# Side-chain swaps in a nanobody against a Wolbachia RelE/ParE toxin

Target, a type II toxin-antitoxin system RelE/ParE family toxin from Wolbachia: MRSRITKAINERLTTDPIKFGKPLRGRLKGYRRIRVSDYRIIYTVNIAKHKVFVATAGHRDTIYEKAT

Starting nanobody: DVQLVESGGGLVQPGGSLRLSCAASGRTISTLPMGWFRQAPGKAREFVVAISRGGDPYDAVSLEGRFTISRDNAKNTVYLQINSLRPEDTAVYYCASVEVEYDFIIGDLRLYDYWGQGTLVTVSS

Backbone model:
């Protein structure tokens, strides 16, 4: 699981963190997510610096509980 | 293998400051993301602050900018400066790292492979 998350980060978020991730709403407003199999990566982007903060990664069934 | 050893913990008064050190060996840390986490008694380990491979920091918003990470590549050491200490900052503080190629800031403890043994900070009135 972790290697798939690392691979997705390297391939998608390094390339275009805005294009490949979808913005989240509600209490996670300001964050985005990408999907990796049954897992999600929750992150935010500092557009001015073109830098990504990976906030959390986890299974889709529990990830939004952890992000709070 | 990367070995991390924290130091600098101790007893401090509220409102005080403290600088923690994380000395690394076995690997040069100049190209590694580094993070600081803490665990208060009876609580889960939580994110404090991290720095990317390229040196960009990100701190937990709830900590109101009181925690600053820095890296001294010549000494192979990462620091955590803690200002305006409060009793709720009492915890064991851990530094962590992982070998990755991306230049992102990592806030999830599950993405870190290398951990120190921790250093205790006690803030008492």
């Amino acid at each position: 699981m972790r290697s798939r998350i690392t691979k997705a980060i390297n391939e998608r978020l390094t390339t275009d963190p805005i294009k490949f991730g979808k913005p989240l709403r509600g209490r996670l407003k300001g964050y985005r997510r990408i999907r990796v199999s049954d897992y999600r990566i929750i992150y935010t982007v500092n557009i001015a610096k073109h830098k990504v903060f990976v906030a959390t990664a986890g299974h889709r069934d529990t990830i939004y509980e952890k992000a709070t | 293998d990367v070995q991390l050893v924290e130091s600098g913990g101790g007893l401090v008064q509220p409102g005080g400051s403290l600088r923690l050190s994380c000395a690394a060996s076995g690997r040069t840390i100049s190209t590694l993301p580094m993070g600081w986490f803490r665990q208060a008694p009876g609580k889960a380990r939580e994110f404090v602050v991290a720095i990317s491979r390229g040196g960009d920091p990100y701190d937990a918003v709830s900590l109101e900018g009181r925690f600053t990470i820095s890296r001294d590549n010549a000494k192979n050491t990462v620091y955590l400066q803690i200002n305006s200490l409060r009793p709720e900052d009492t915890a064991v503080y851990y530094c962590a790292s992982v070998e990755v190629e991306y230049d992102f800031i990592i806030g999830d403890l599950r993405l870190y492979d290398y951990w120190g043994q921790g250093t205790l900070v006690t803030v008492s009135s």

The site combined a helical face of the target, including Arg2, Ile9 and Thr14, with a strand around Val52 and Val54 and the nearby Lys66. The nanobody's CDR3 loop paired with that strand through backbone hydrogen bonds, while CDR2 lay against target Lys51 and Phe53. Numbering is sequential along each chain and follows no antibody scheme.

All structures and outcomes here came from prediction, not measurement, so real binding may differ. Each round was compared with the parent sequence, the best design up to that point.

## Round 1: Asp103Phe and Ile106Met

Asp103Phe with Ile106Met, both in CDR3, was predicted to bind more weakly. Asp103 had formed a salt bridge with target Lys51, which phenylalanine cannot do, while Ile106 had only grazed the strand. The variant could not be placed reliably, leaving the cause uncertain.

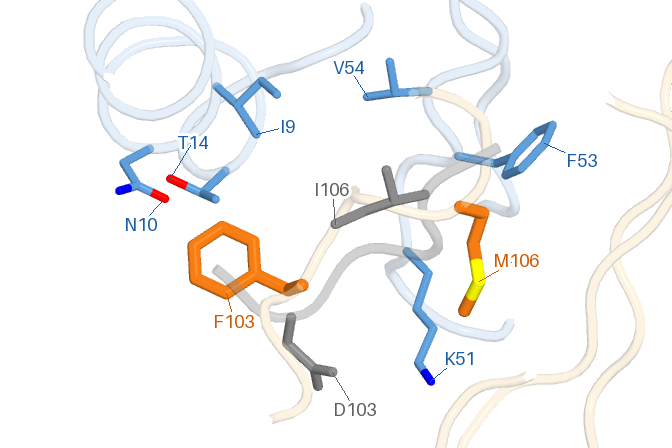
Asp103Phe and Ile106Met near target Lys51, Phe53 and Val54, with old side chains gray, new ones orange and target residues blue. These views use one predicted model apiece and draw its polar contacts as dashes; only those that persist from model to model count as bonds in the text.

## Round 2: Tyr102Phe, Phe104Glu and Leu111Arg

The calculation disfavored Tyr102Phe, Phe104Glu and Leu111Arg together and found no dependable pose. Tyr102 had rested on target Ile9, and Leu111 had brushed Arg2. Phe104 had covered a largely hydrophobic patch of target Ile9, Leu13, Thr14, Val52 and Val54. Burying a charge there was plausibly costly, though that swap was not isolated.

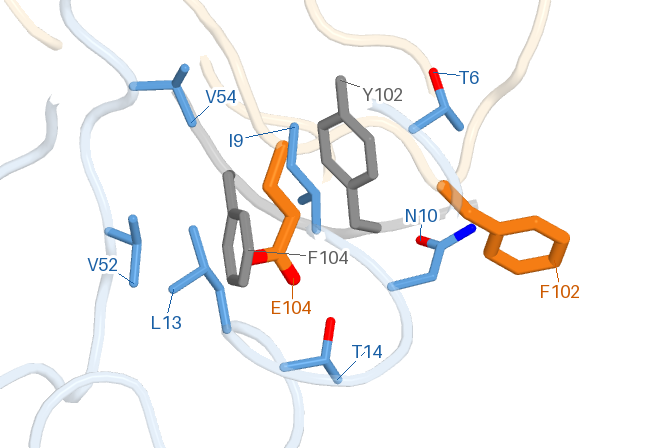
Phe104Glu and Tyr102Phe laid onto the parent's pose, near target Ile9, Leu13 and Val52.

## Round 3: Phe104Val and Leu111Ile

Phe104Val with Leu111Ile was predicted to be tolerated, without displacing the parent sequence. The smaller Val104 packed only against target Val52. However, Ile111 settled on target Ile5 and Ala57, and binder Val100 reached Thr6 and Ile9, perhaps compensating.

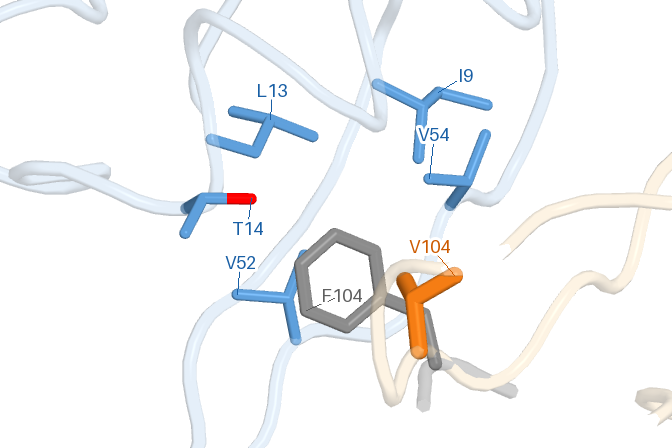
Phe104Val beside target Ile9, Val52 and Val54.

## Round 4: Asp56Lys, Asp108Glu and Arg110Thr

With Asp56Lys, Asp108Glu and Arg110Thr, the modelled interaction got stronger, and all three were carried forward. The longer Glu108 kept aspartate's hydrogen bonds to target Thr56 and Ala57 and added a salt bridge to Lys66. Thr110 gave up arginine's bonds to those residues but removed a positive charge beside Lys66, and it made a backbone hydrogen bond with target Arg2.

In CDR2, Lys56 traded a salt bridge with target Lys51 for packing and a hydrogen bond to the His50 backbone. Binder Asp103 also lost its bridge to Lys51. Better charge matching around Lys66 may have outweighed these losses, but no single swap could be credited.

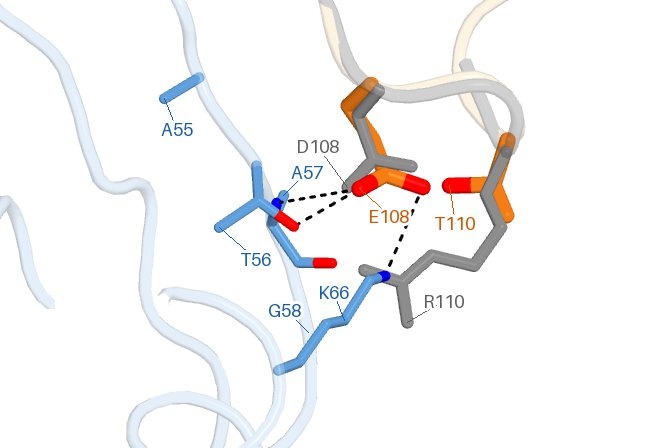
Asp108Glu and Arg110Thr near target Thr56, Ala57 and Lys66.

## Round 5: Phe104Asn

Phe104Asn was predicted to be severely damaging, and no trustworthy pose emerged. Phenylalanine had packed on target Ile9, Leu13, Thr14 and Val52. A small polar amide would probably shed water there without finding hydrogen-bond partners in return.

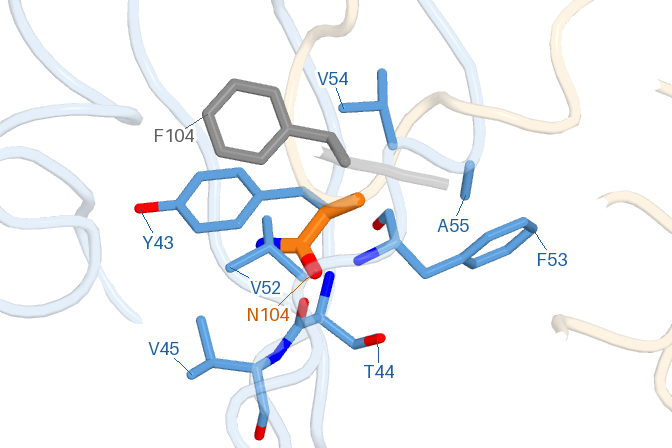
Phe104Asn laid onto the parent's pose, near target Val52, Phe53 and Val54.

## Round 6: Tyr102Phe

Tyr102Phe alone was predicted to bind more tightly and joined the parent sequence. Both rings packed against target Thr6, Ile9 and Asn10, so the contacts did not explain the gain. The hydroxyl may have been unhelpful against this stretch of helix.

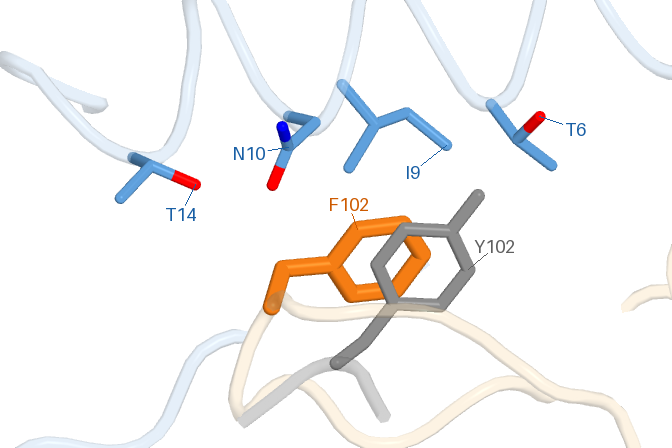
Tyr102Phe beside target Thr6, Ile9 and Asn10.

## Round 7: Glu99Lys

Glu99Lys, at the start of CDR3, weakened the modelled interaction. Neither side chain touched the target consistently, although contact with target Val54 shifted from binder Phe104 to Ile106. The effect may have been indirect, through loop shape or overall charge.

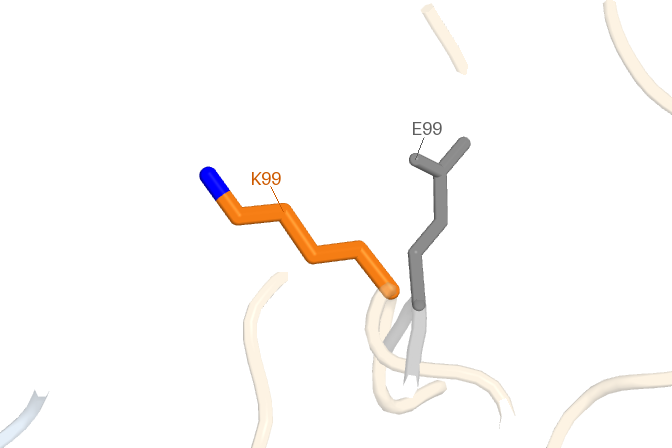
Glu99Lys, with no target residue close enough to draw.

## Round 8: Glu101Pro and Phe104Val

The calculation favored Glu101Pro with Phe104Val, and this pair was kept. Pro101, like the glutamate, only skimmed target Asn10. Val104 held Ile9 and Val52 but covered less than phenylalanine had, while binder Leu111 gained packing and a backbone hydrogen bond with target Arg2. Proline may have steadied the loop, though its contribution was not separated from valine's.

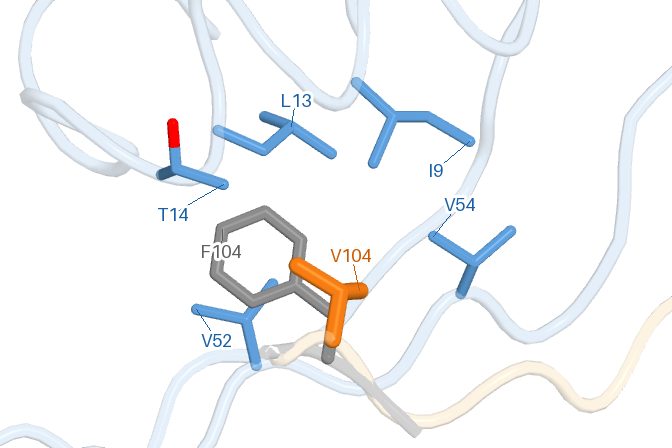
Phe104Val against target Ile9 and Val52, with Leu13, Thr14 and Val54 nearby.

## Round 9: Pro57Asn, Phe102Met and Gly107Ser

Pro57Asn, Phe102Met and Gly107Ser were predicted to bind far more weakly, with the pose left unresolved. Binder Pro57 and Gly107 had made backbone hydrogen bonds to target Lys51 and Val54, respectively, and Phe102 had lain along the helix. Altering the backbone's preferred shape or losing the ring could each have contributed.

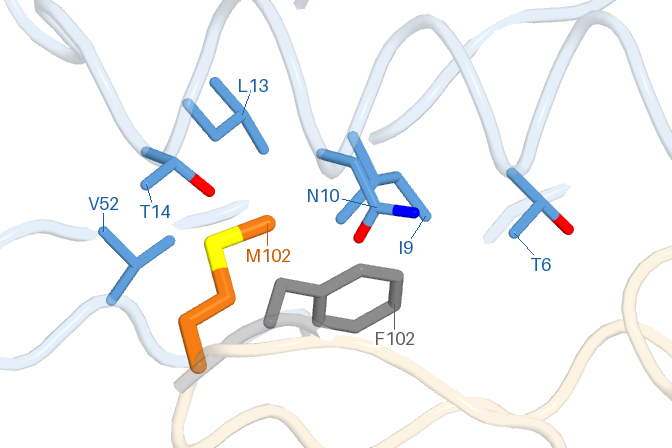
Phe102Met near target Thr6, Ile9, Asn10 and Thr14.

## Round 10: Phe102Ile

Weaker binding was predicted for Phe102Ile. Isoleucine retained target Ile9, Asn10 and Thr14 but missed Thr6, and binder Leu111 lost its hold on Arg2. A flat ring apparently suited this helical surface better than a compact, branched side chain.

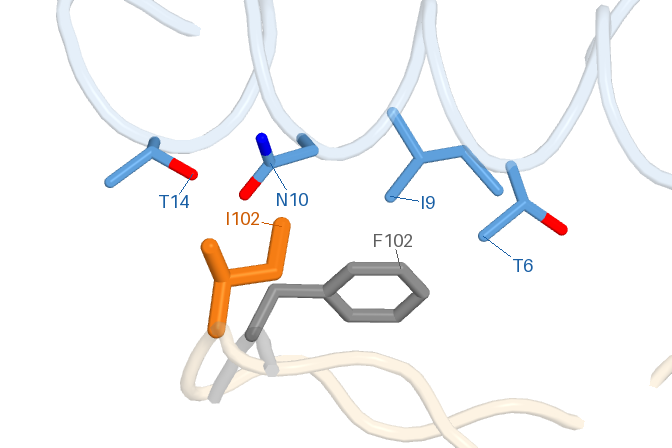
Phe102Ile beside target Thr6, Ile9, Asn10 and Thr14.

## Round 11: Val104Gly

Val104Gly made the modelled interaction much weaker. Valine had packed on target Ile9 and Val52, whereas glycine scarcely reached Val52. Binder Phe102 picked up Val52 and lost Thr6 and Asn10, suggesting that the loop had rearranged around an unfilled space.

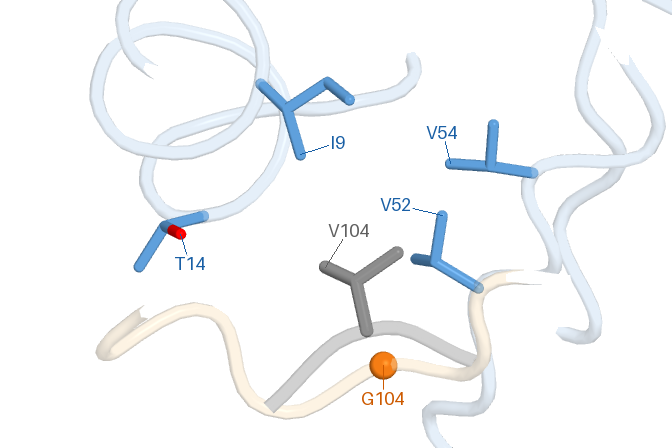
Val104Gly near target Ile9 and Val52.

## Round 12: Gly107Arg and Glu108Leu

Gly107Arg with Glu108Leu was strongly disfavored by the calculation, which gave no reliable arrangement. Leucine could not reproduce glutamate's side-chain hydrogen bonding around target Thr56 and Ala57 or its salt bridge to Lys66. Arginine may also have crowded the spot where glycine had paired with Val54.

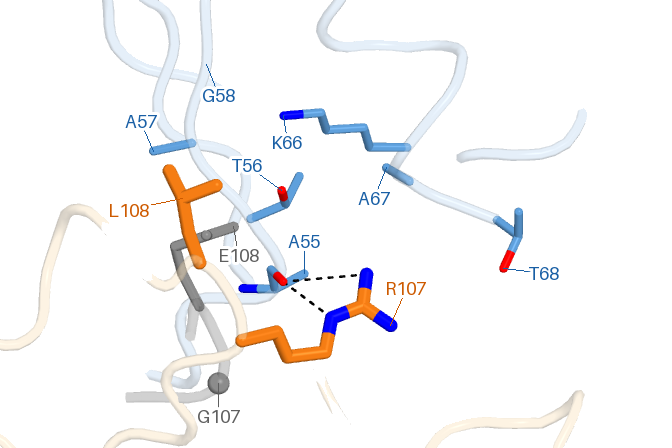
Glu108Leu and Gly107Arg near target Thr56, Ala57 and Lys66.

## Round 13: Ile105Arg, Gly107Asn and Leu111Tyr

Ile105Arg, Gly107Asn and Leu111Tyr were predicted to be highly damaging, and the complex could not be modelled with confidence. Ile105 had packed on target Lys51 and Phe53 and, with Gly107, paired with the strand. Leu111 had rested on target Arg2 and Ile5. Added bulk, or positive charge near Lys51, may have disrupted this fit.

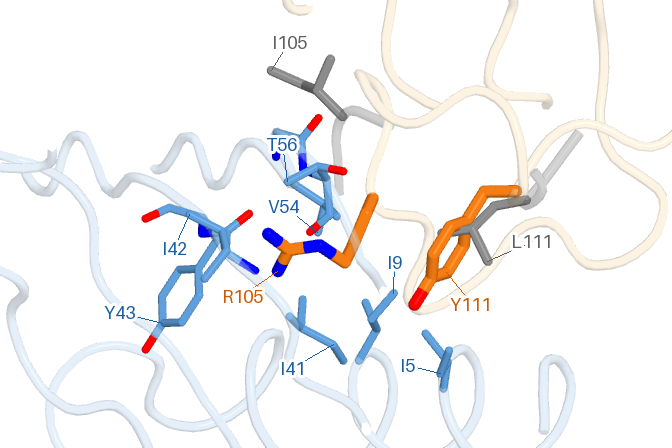
Leu111Tyr and Ile105Arg laid onto the parent's pose, near target Ile5, Ile9 and Val54.

## Round 14: Lys56Phe, Tyr58Phe and Phe102Leu

For Lys56Phe, Tyr58Phe and Phe102Leu, the modelled interaction got weaker. Phe56 still packed on target Lys51 but lost His50, and binder Pro57 lost its backbone bond to Lys51. Phe58 kept target Phe53, while Leu102 no longer reached Thr14. Losing the ring at 102 was a plausible cause, though CDR2 could have contributed.

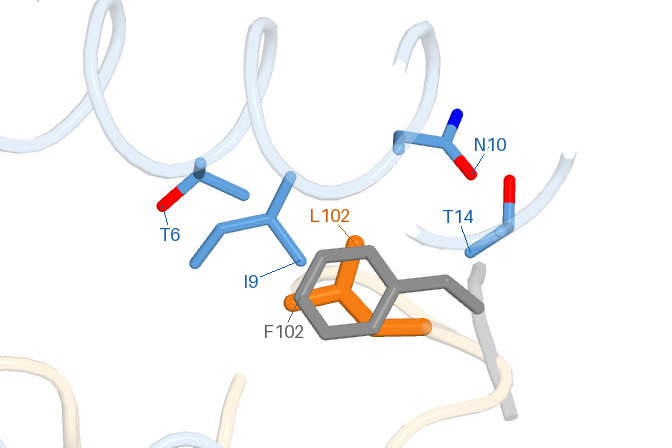
Phe102Leu beside target Thr6, Ile9, Asn10 and Thr14.

## Round 15: Val104Ile

Val104Ile left predicted binding about the same, so valine stayed. Isoleucine kept target Ile9 and Val52 and extended to Leu13 and Thr14. Touching more of this patch evidently did not guarantee a computed gain.

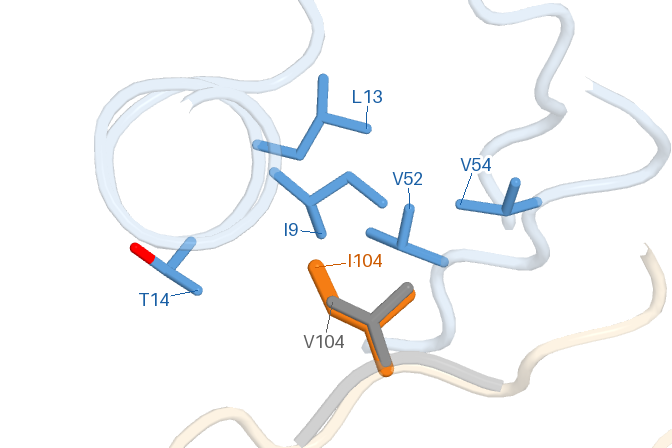
Val104Ile among target Ile9, Leu13, Thr14 and Val52.

## Round 16: Val104Lys

Much weaker binding was predicted for Val104Lys, with no credible pose. Lysine would have brought a charge to where valine met target Ile9 and Val52, a setting probably too hydrophobic for it.

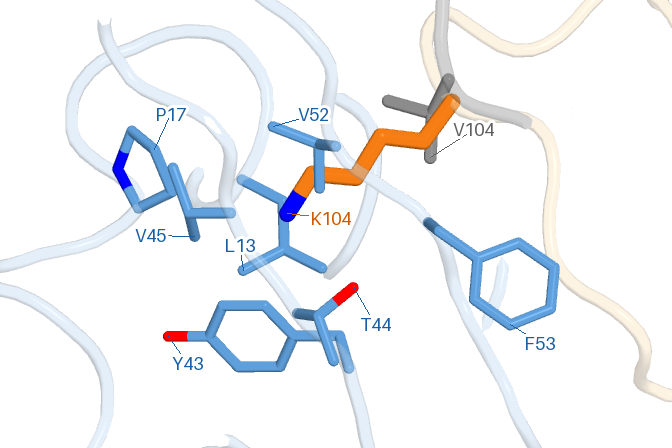
Val104Lys laid onto the parent's pose, near target Leu13, Val52 and Phe53.

## Round 17: Val104Leu

The calculation disfavored Val104Leu. Leucine kept target Val52 and reached Leu13 and Thr14 but lost Ile9, while binder Leu111 came off Ile5. Since its isomer isoleucine had been tolerated, shape seemed to matter as well as hydrophobicity.

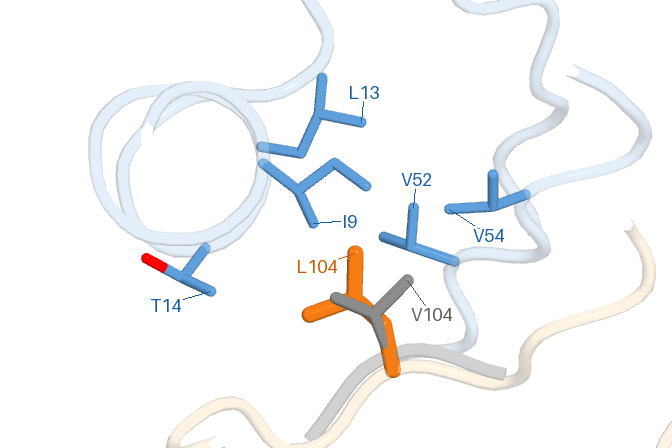
Val104Leu near target Ile9, Leu13, Thr14 and Val52.

## Round 18: Lys56Pro, Pro57Phe and Tyr58Phe

Lys56Pro, Pro57Phe and Tyr58Phe were predicted to be tolerated but were not adopted. Binder positions 56 and 57 lost steady contact with target His50 and Lys51, and Phe58 left Phe53, barely reaching Lys51. Binder Asp103 regained its salt bridge to Lys51, and Val100 and Ile106 added packing, so CDR3 may have made up the difference.

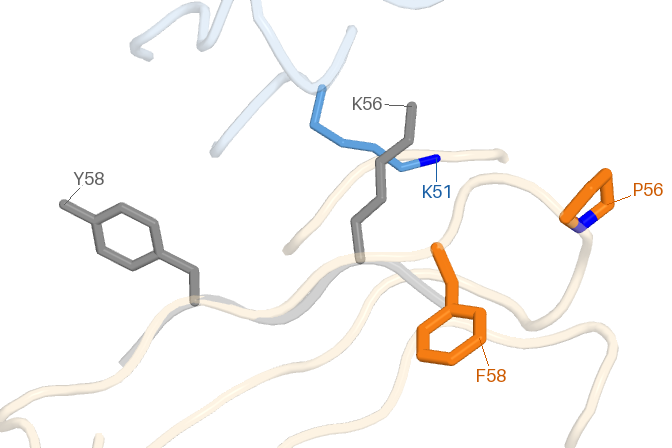
Lys56Pro and Tyr58Phe near target Lys51, with the parent laid onto the new pose.

## What the predictions favor

The best design came from round 8 and carried Asp56Lys, Glu101Pro, Tyr102Phe, Phe104Val, Asp108Glu and Arg110Thr. It was predicted to bind far more tightly than the start, with a confidently modelled interface.

Its sequence: DVQLVESGGGLVQPGGSLRLSCAASGRTISTLPMGWFRQAPGKAREFVVAISRGGKPYDAVSLEGRFTISRDNAKNTVYLQINSLRPEDTAVYYCASVEVPFDVIIGELTLYDYWGQGTLVTVSS

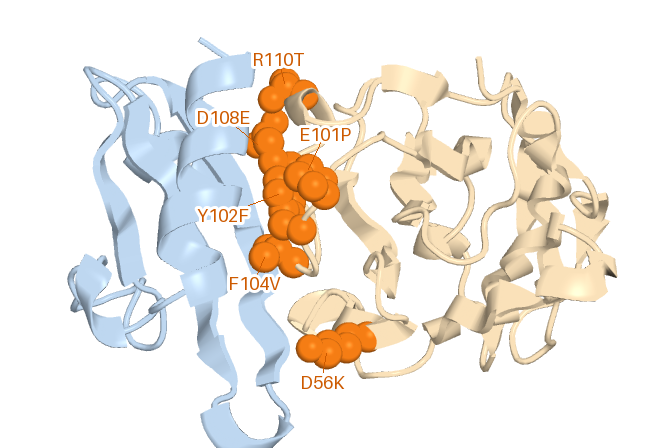
The final complex, with the target pale blue, the nanobody pale orange and side chains that differ from the start as orange spheres.

The predictions favored an interface carried mainly by CDR3. Phenylalanine suited position 102 along the target helix better than tyrosine or isoleucine did. Position 104 called for a well-fitting hydrophobic side chain against target Ile9 and Val52, with valine and isoleucine comparable and phenylalanine workable.

Binder Ile105 and Gly107 supplied the backbone pairing with target Val52 and Val54. Every variant replacing Gly107 fared much worse in the calculation, although each carried other swaps. Glu108 complemented target Thr56, Ala57 and Lys66, with a neutral residue at 110, while Leu111 and Asp113 engaged target Arg2. CDR2 and framework Phe47 added contacts along the strand, but the CDR2 contacts appeared more replaceable.

The predictions argued against glycine, leucine, and polar or charged side chains at 104, and against lysine at 99. More tentatively, they discouraged a side chain at 107, losing the acid at 108, and placing positive charge beside target Lys66.